Side-chain swaps in a nanobody against an L-amino acid ligase domain

The target, an L-amino acid ligase C-terminal domain-containing protein from Chloroflexota: MILRHAIGEEVQSVERDTYAAGVMMIPIPSAGMLKAVKGVEEAEAVPLITGVEITAQLHHLLVPLPEGASYLGFIFARGDTPEAVEEAIRQAHSRLHFEIRREIPVLSMR

The starting binder, a nanobody: EVQLVESGGGVVQPGGSLRLSCVASRISERVEIDAWYRQTPGNQRDWLATILPGGEIIYADSVKGRFTVSRDNAKNTVYLQMNSLRPEDTALYYCRDFLHSYWGQGTLVTVSS

In silico complex, binder last:
């Protein structure tokens, strides 16, 4: 098993005997309140995608890494090669849109 | 055909513990049980934990520190150890194989005083 990281540490893929598999930990792009998630069905329709799971809750405060400790969700794929899997995940991610309301000024958090 | 079977559910008092198991039936393909979810009536399934390809386990904030996932690959079994249970943990618990999009039938956990 060879573990691969892509797009920093948000995407991992592995190669098995007969397939490759991968996951993206969907990064939080900005601080704020999560208002809506769109494009999930479009992302799930991308070839090789086996699941799109949104784990962030609507109307909850999002804090990006490194200050925060969470993700918006996961994108899973399976295919013939790690490269195909990673490309499918990036395509699915591009279909997602997170509506984030920036209601909190930048503050020093303790 | 693949069949995931959850077990270990039951009735427990607040503060108690339960250990759930998820076993994949015999199949011609390898099955990787990679996640736990739970569901209450009338609501969407809530994600609890995911085992990443590299073996790291990521937990939902609501269960982090209380729930622990482990895997026994030789038995094709994944476990969910649930400690410090609260009434809001009452739900039907599911395991999932994300690589093949398989779901189990669920096991019921009831936490009540």
């Amino acid at each position: 098993m060879i573990l691969r990281h892509a797009i920093g540490e948000e995407v991992q893929s592995v190669e098995r005997d007969t397939y490759a598999a991968g996951v993206m930990m969907i990064p939080i792009p900005s601080a704020g309140m999560l208002k809506a998630v769109k494009g999930v069905e479009e992302a799930e329709a991308v070839p090789l995608i086996t699941g799109v799971e949104i784990t962030a809750q609507l109307h909850h405060l999002l804090v990006p890494l490194p200050e925060g400790a969470s993700y918006l969700g996961f994108i899973f794929a399976r295919g013939d090669t790690p490269e195909a899997v990673e490309e499918a995940i990036r395509q699915a991610h591009s279909r997602l849109h997170f509506e984030i309301r920036r209601e909190i000024p930048v503050l020093s958090m303790r | 055909e693949v069949q995931l079977v959850e077990s270990g559910g039951g009735v427990v008092q607040p503060g108690g513990s339960l250990r759930l198991s998820c076993v994949a039936s015999r199949i011609s393909e390898r099955v990787e049980i990679d996640a736990w979810y739970r569901q209450t009536p009338g609501n969407q399934r809530d994600w609890l934990a995911t085992i990443l390809p590299g073996g790291e386990i990521i937990y939902a904030d609501s269960v982090k520190g209380r729930f622990t996932v482990s895997r026994d690959n030789a038995k094709n079994t994944v476990y969910l150890q649930m400690n410090s249970l609260r009434p809001e943990d009452t739900a039907l618990y599911y395991c999932r194989d994300f690589l093949h999009s398989y779901w189990g039938q669920g096991t019921l956990v009831t936490v009540s005083s």

The site is mostly a face of strands, where the target presents hydrophobic Val23, Met25, Phe74 and Phe76 along with polar Thr50, Glu53 and Arg78. The binder meets it with three CDR loops and framework residues Tyr37 and Trp47. Numbering is sequential along each chain, not by an antibody scheme.

All structures here are computer models, and all outcomes are predicted from them rather than measured. Each variant is built on the incumbent, the best design so far, and compared with it.

What is the expected effect of P53E/L99G on binding? Prediction: weaker binding. Binder Pro53 in CDR2 lies against target Val14 and Val23, and Leu99 in CDR3 against target Tyr19. The variant has no reliable modelled placement, perhaps because a charge and a glycine replace two hydrophobic contacts.

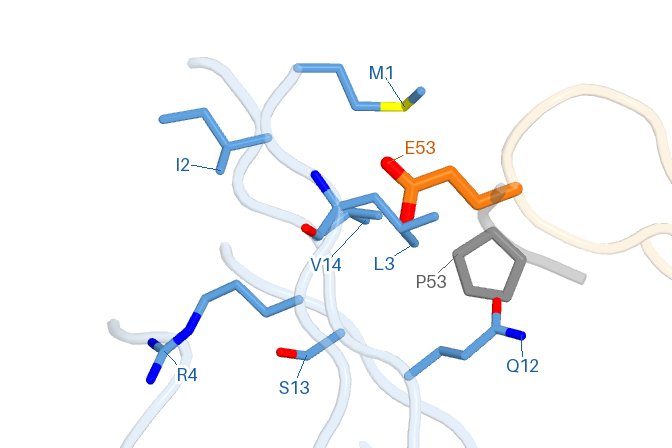
P53E overlaid on the earlier pose near target Val14, with the old side chain gray, the new one orange and target residues blue. The close-ups each come from a single predicted structure, whose polar contacts are dashed; the text follows the consensus of the predictions, so the two can differ.

Does E32L/P53I hold the target more firmly than the incumbent does? Prediction: no, far less firmly. Leucine cannot make the salt bridge from CDR1 Glu32 to target Arg16, and isoleucine lacks proline's backbone constraint. Either could matter, but the model finds no convincing pose to examine.

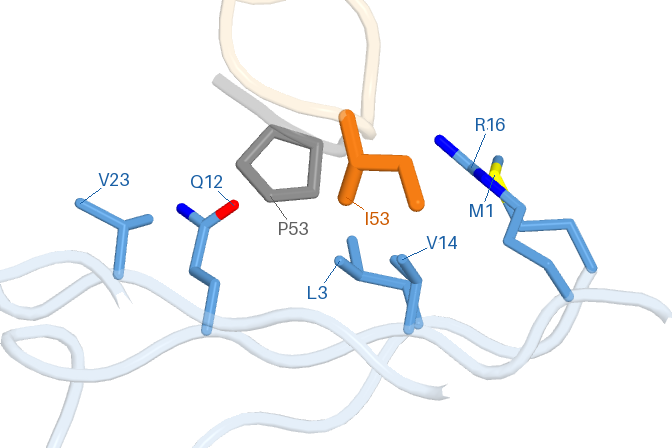
P53I overlaid on the earlier pose near target Val14, Arg16 and Val23.

Should we expect R30L/I58W to improve the binder? Prediction: no, a decline. Removing CDR1 Arg30 should ease repulsion from target Arg16, but tryptophan may be too bulky where CDR2 Ile58 meets target Phe74. The pose is too uncertain to tell.

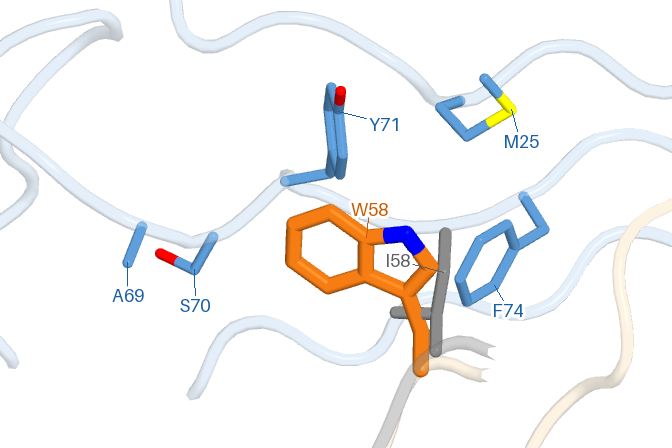
I58W near target Met25, Tyr71 and Phe74.

Is F98M/L99F worse at binding than the incumbent? Prediction: no, it is better. In CDR3, Met98 gives up contact with target Glu53 but keeps target Phe76 and the backbone hydrogen bond to target Thr50. Phe99 trades leucine's Tyr19 contact for target Ala21, Gly22 and Phe76, adding a backbone hydrogen bond to target Arg78. A flat ring plausibly fits well over such small residues. Both swaps carry forward.

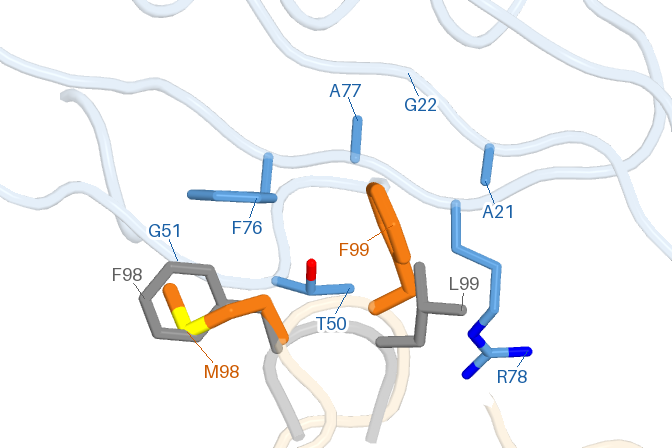
F98M/L99F beside target Ala21, Gly22, Thr50 and Phe76.

How is binding affected by V31I/I33A? Prediction: positively. Neither CDR1 position touches the target consistently before or after, and binder Arg30 loses a contact with target Asp17, so the contacts do not explain the gain. This variant becomes the incumbent.

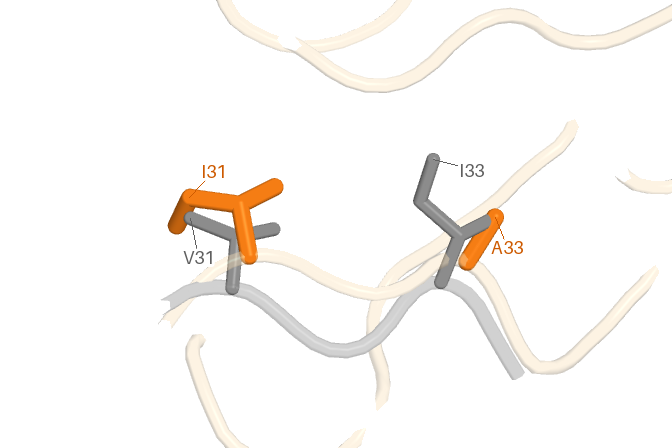
V31I/I33A, with no target residue near enough to draw.

What should I58V/F99W do to binding? Prediction: diminish it. Binder Val58 still meets target Phe74, while Trp99 extends to target Val23 and Ala77 and hydrogen-bonds to the backbone of Gly22 and Ala77. Binder Arg30 even gains a salt bridge to target Asp17. The extra contacts leave the decline unexplained.

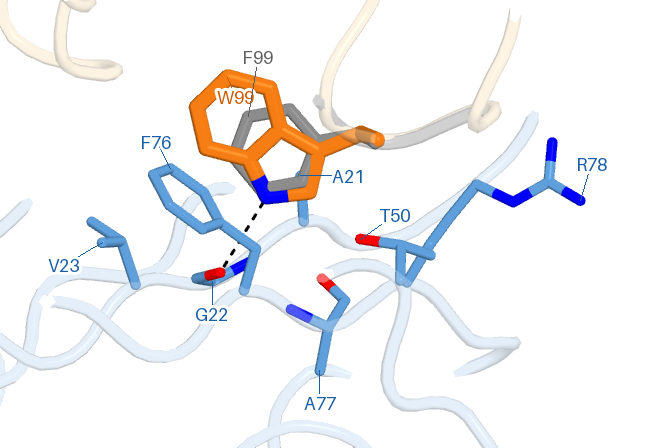
F99W among target Gly22, Val23, Phe76 and Ala77.

Does T50L/I58Y give a firmer grip on the target? Prediction: yes, firmer. In CDR2, Leu50 touches target Phe74 and Phe76, where threonine reached only Phe76, and Tyr58 adds target Tyr71 to its Phe74 contact. Fuller coverage of this aromatic patch probably helps. The binder shifts, bringing Ile31 against target Tyr19 and Ala21, with a backbone hydrogen bond to Tyr19, while its Glu32 salt bridge and Pro53 contacts disappear. Both swaps are kept.

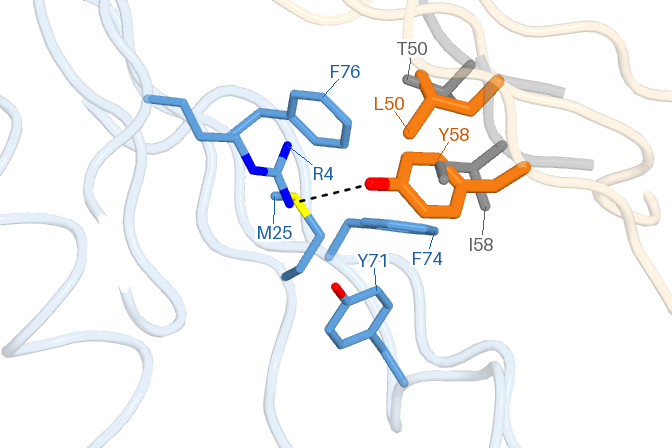
T50L/I58Y beside target Tyr71, Phe74 and Phe76.

Would E29F/I31W be an improvement? Prediction: no meaningful change. Binder Glu29 and Ile31 both make backbone hydrogen bonds to target Tyr19, and both bonds vanish as the pose moves. Phe29 finds no lasting partner, but Trp31 reaches target Met1 and Arg16 and binder Glu32 bonds to Tyr19, perhaps compensating. The incumbent stays.

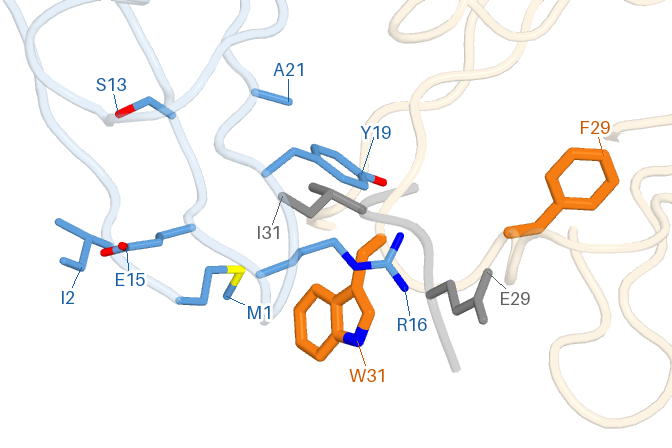
E29F/I31W near target Met1, Arg16 and Tyr19.

Does Y58L/F99P bind worse than the incumbent? Prediction: yes, worse. Binder Leu58 loses target Tyr71. Pro99 makes backbone hydrogen bonds to target Thr50 and Arg78 but no longer covers Gly22 or Phe76, and the shifted binder loses its Ile31 contacts. Giving up both rings probably leaves too much surface bare.

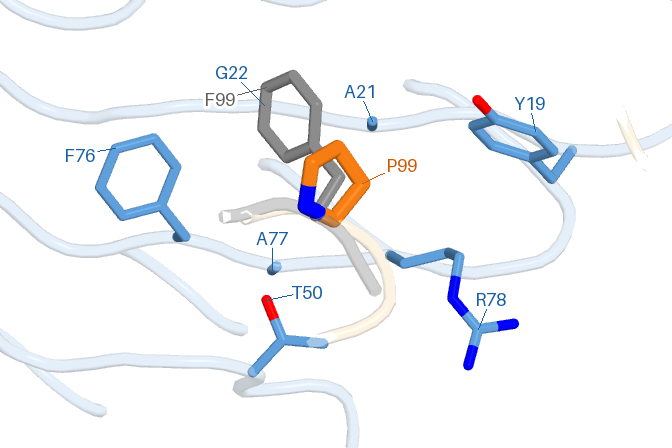
F99P near target Ala21, Thr50, Phe76 and Arg78.

How does binding respond to Y58R/H100G? Prediction: negatively. Binder Arg58 still reaches target Tyr71 and Phe74, though a flexible, charged chain may suit them less than a ring. In CDR3, His100 rests on target Tyr19 and Arg78, whereas Gly100 only grazes Arg78.

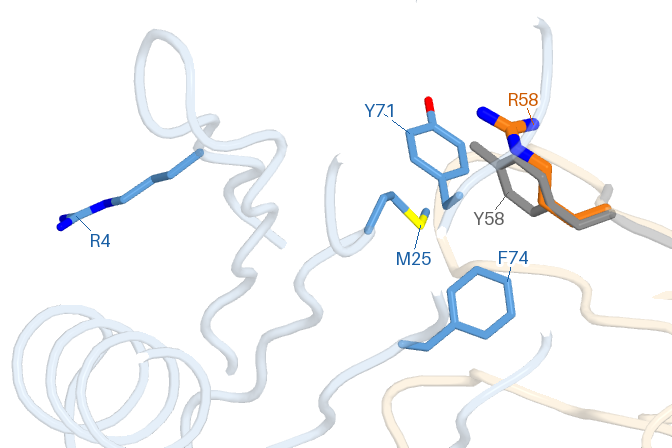
Y58R beside target Tyr71 and Phe74.

What effect should L52I/M98P have? Prediction: diminished binding. CDR2 Leu52 sits against target Val23 and Met25, which isoleucine, branching nearer the backbone, scarcely reaches. Binder Pro98 preserves methionine's contacts, but the pose shifts and Ile31 loses its hold, so either swap could be responsible.

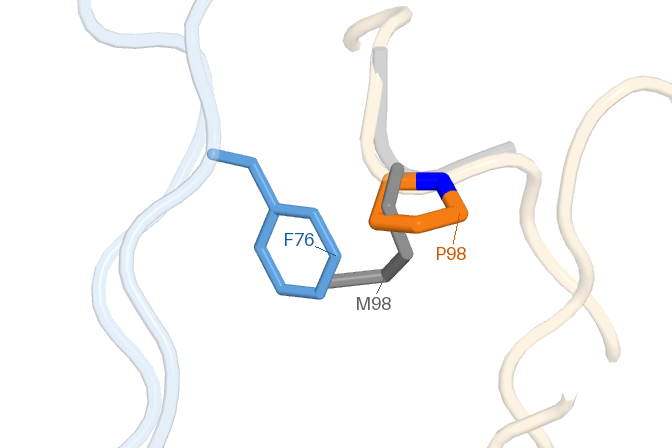
M98P beside target Phe76.

Is the target bound more firmly with R30V/F99R? Prediction: no, far less firmly, with no dependable pose. Binder Arg30 only brushes target Tyr19, so the likelier cause is Arg99, which brings a positive charge to a hydrophobic patch next to target Arg78.

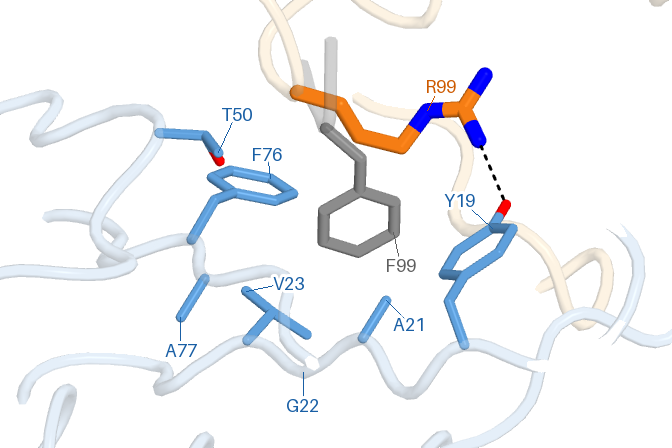
F99R near target Ala21, Gly22 and Phe76.

Should R30E/P53I improve the binder? Prediction: no, expect a decline. Binder Glu30 comes only faintly into contact with target Arg16, and neither proline nor isoleucine at 53 has a steady partner. Contacts offer little explanation, though proline may help shape CDR2.

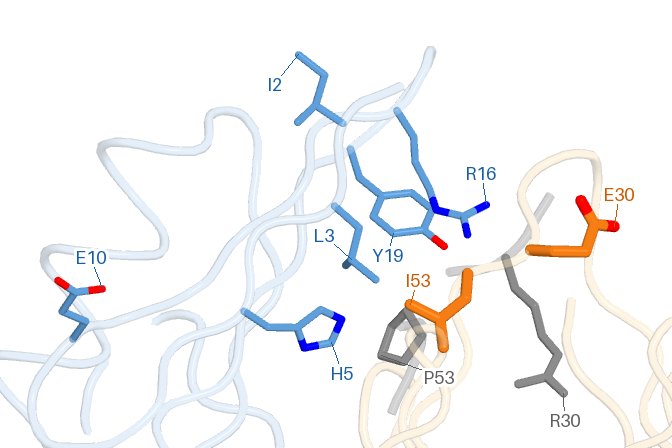
R30E/P53I near target Arg16 and Tyr19.

Is I31V/Y58T a poorer binder than the incumbent? Prediction: yes, poorer. Binder Val31 keeps all of isoleucine's contacts. Thr58, however, loses target Tyr71 and hardly reaches Phe74, which binder Trp47 also releases. The thinner aromatic packing is the likelier cause.

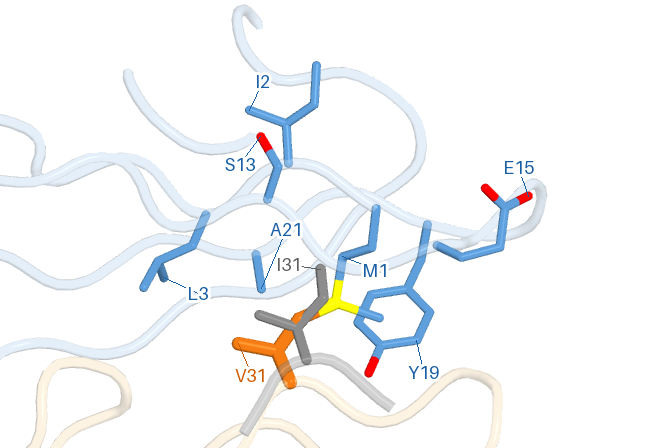
I31V beside target Tyr19 and Ala21.

How is binding affected by S28A/P53L? Prediction: negatively. CDR1 position 28 stays clear of the target, and binder Leu53 just skims target Arg16. The pose moves, restoring binder Glu32's salt bridge to Arg16 but detaching Ile31 from target Tyr19 and Ala21, apparently a poor exchange.

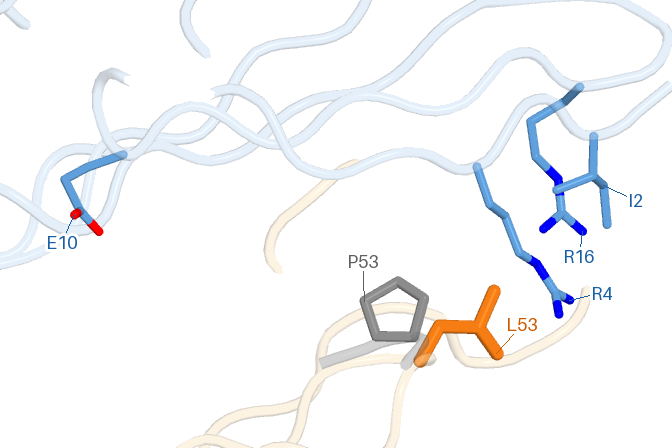
P53L near target Arg4 and Arg16.

What is the expected effect of E29P/L50F? Prediction: enhanced binding. Binder Pro29 gives up glutamate's contacts with target Arg16 and Tyr19. Phe50 keeps target Phe74 and Phe76 and adds Glu53, while the shift takes binder Trp47 off Phe74 and Leu52 off Val23. The larger ring may fill the aromatic patch better, and proline may stiffen CDR1. Both swaps enter the incumbent.

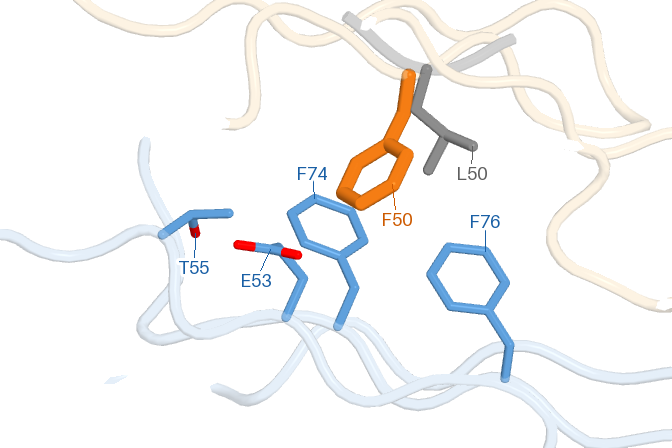
L50F among target Glu53, Phe74 and Phe76.

Does L52I/R96N hold the target more firmly? Prediction: no, far less firmly. Binder position 52 moves from target Phe76 to Val23 and Met25. CDR3 Arg96 hydrogen-bonds to the backbone of target Thr50, which the shorter asparagine seems unable to reach. The binder shifts, also losing Ile31's hydrogen bond and Ser101's packing against target Thr50.

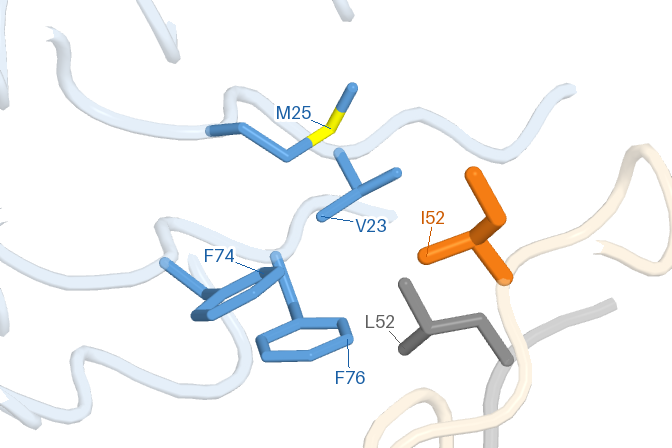
L52I near target Val23, Met25 and Phe76.

Should we expect R96F/F99D to improve the binder? Prediction: no, a steep decline, with no trustworthy pose. Binder Phe96 cannot replace arginine's hydrogen bond, and Asp99 puts a charge where a ring covered target Ala21, Gly22 and Phe76. Both plausibly contribute.

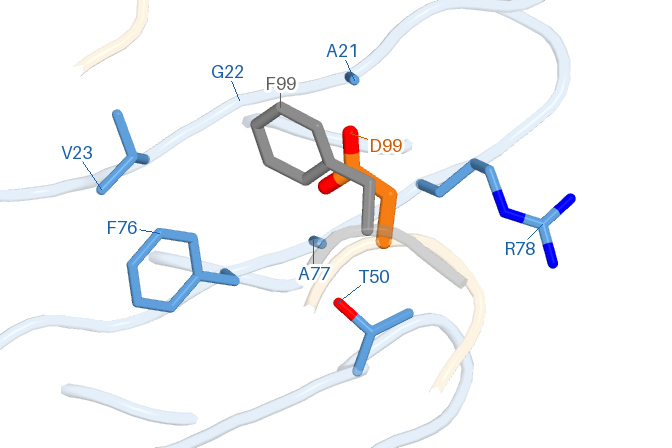
F99D overlaid on the earlier pose near target Ala21, Gly22 and Phe76.

The best design overall is the E29P/L50F variant, which differs from the start by E29P/V31I/I33A/T50F/I58Y/F98M/L99F. Its modelled interface is confident, and it is predicted to bind far better than the starting nanobody.

Its sequence: EVQLVESGGGVVQPGGSLRLSCVASRISPRIEADAWYRQTPGNQRDWLAFILPGGEIYYADSVKGRFTVSRDNAKNTVYLQMNSLRPEDTALYYCRDMFHSYWGQGTLVTVSS

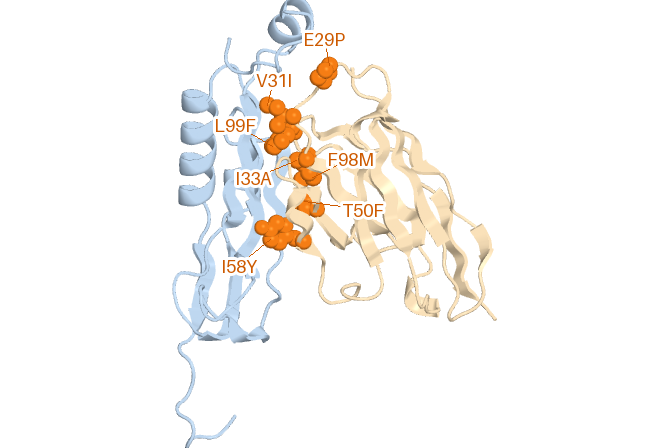
The final complex, with the target pale blue, the binder pale orange and side chains that differ from the start as orange spheres.

What does this target want from a binder? Every swap came paired with another, so preferences at single positions are inferred. The predictions favor well-fitted aromatic rings: binder Phe50 over target Phe74 and Phe76, Tyr58 against target Tyr71 and Phe74, and Phe99 across target Ala21, Gly22 and Phe76. Binder Ala33, Leu52 and Met98 complete the hydrophobic cover of Phe76, while Ile31 and His100 meet target Tyr19.

Around this core, the predictions favor keeping the polar anchors: binder Arg96, Ser101 and the backbone of 98 bonded to target Thr50, and Tyr37 bonded to target Glu53, with Trp47 packed alongside. They also favor retaining binder Pro53, even without a direct contact.

The changes to avoid, on these predictions, are charged or small residues at binder position 99, non-aromatic replacements for Tyr58, tryptophan at either position, isoleucine at 52, and the loss of Arg96 or His100.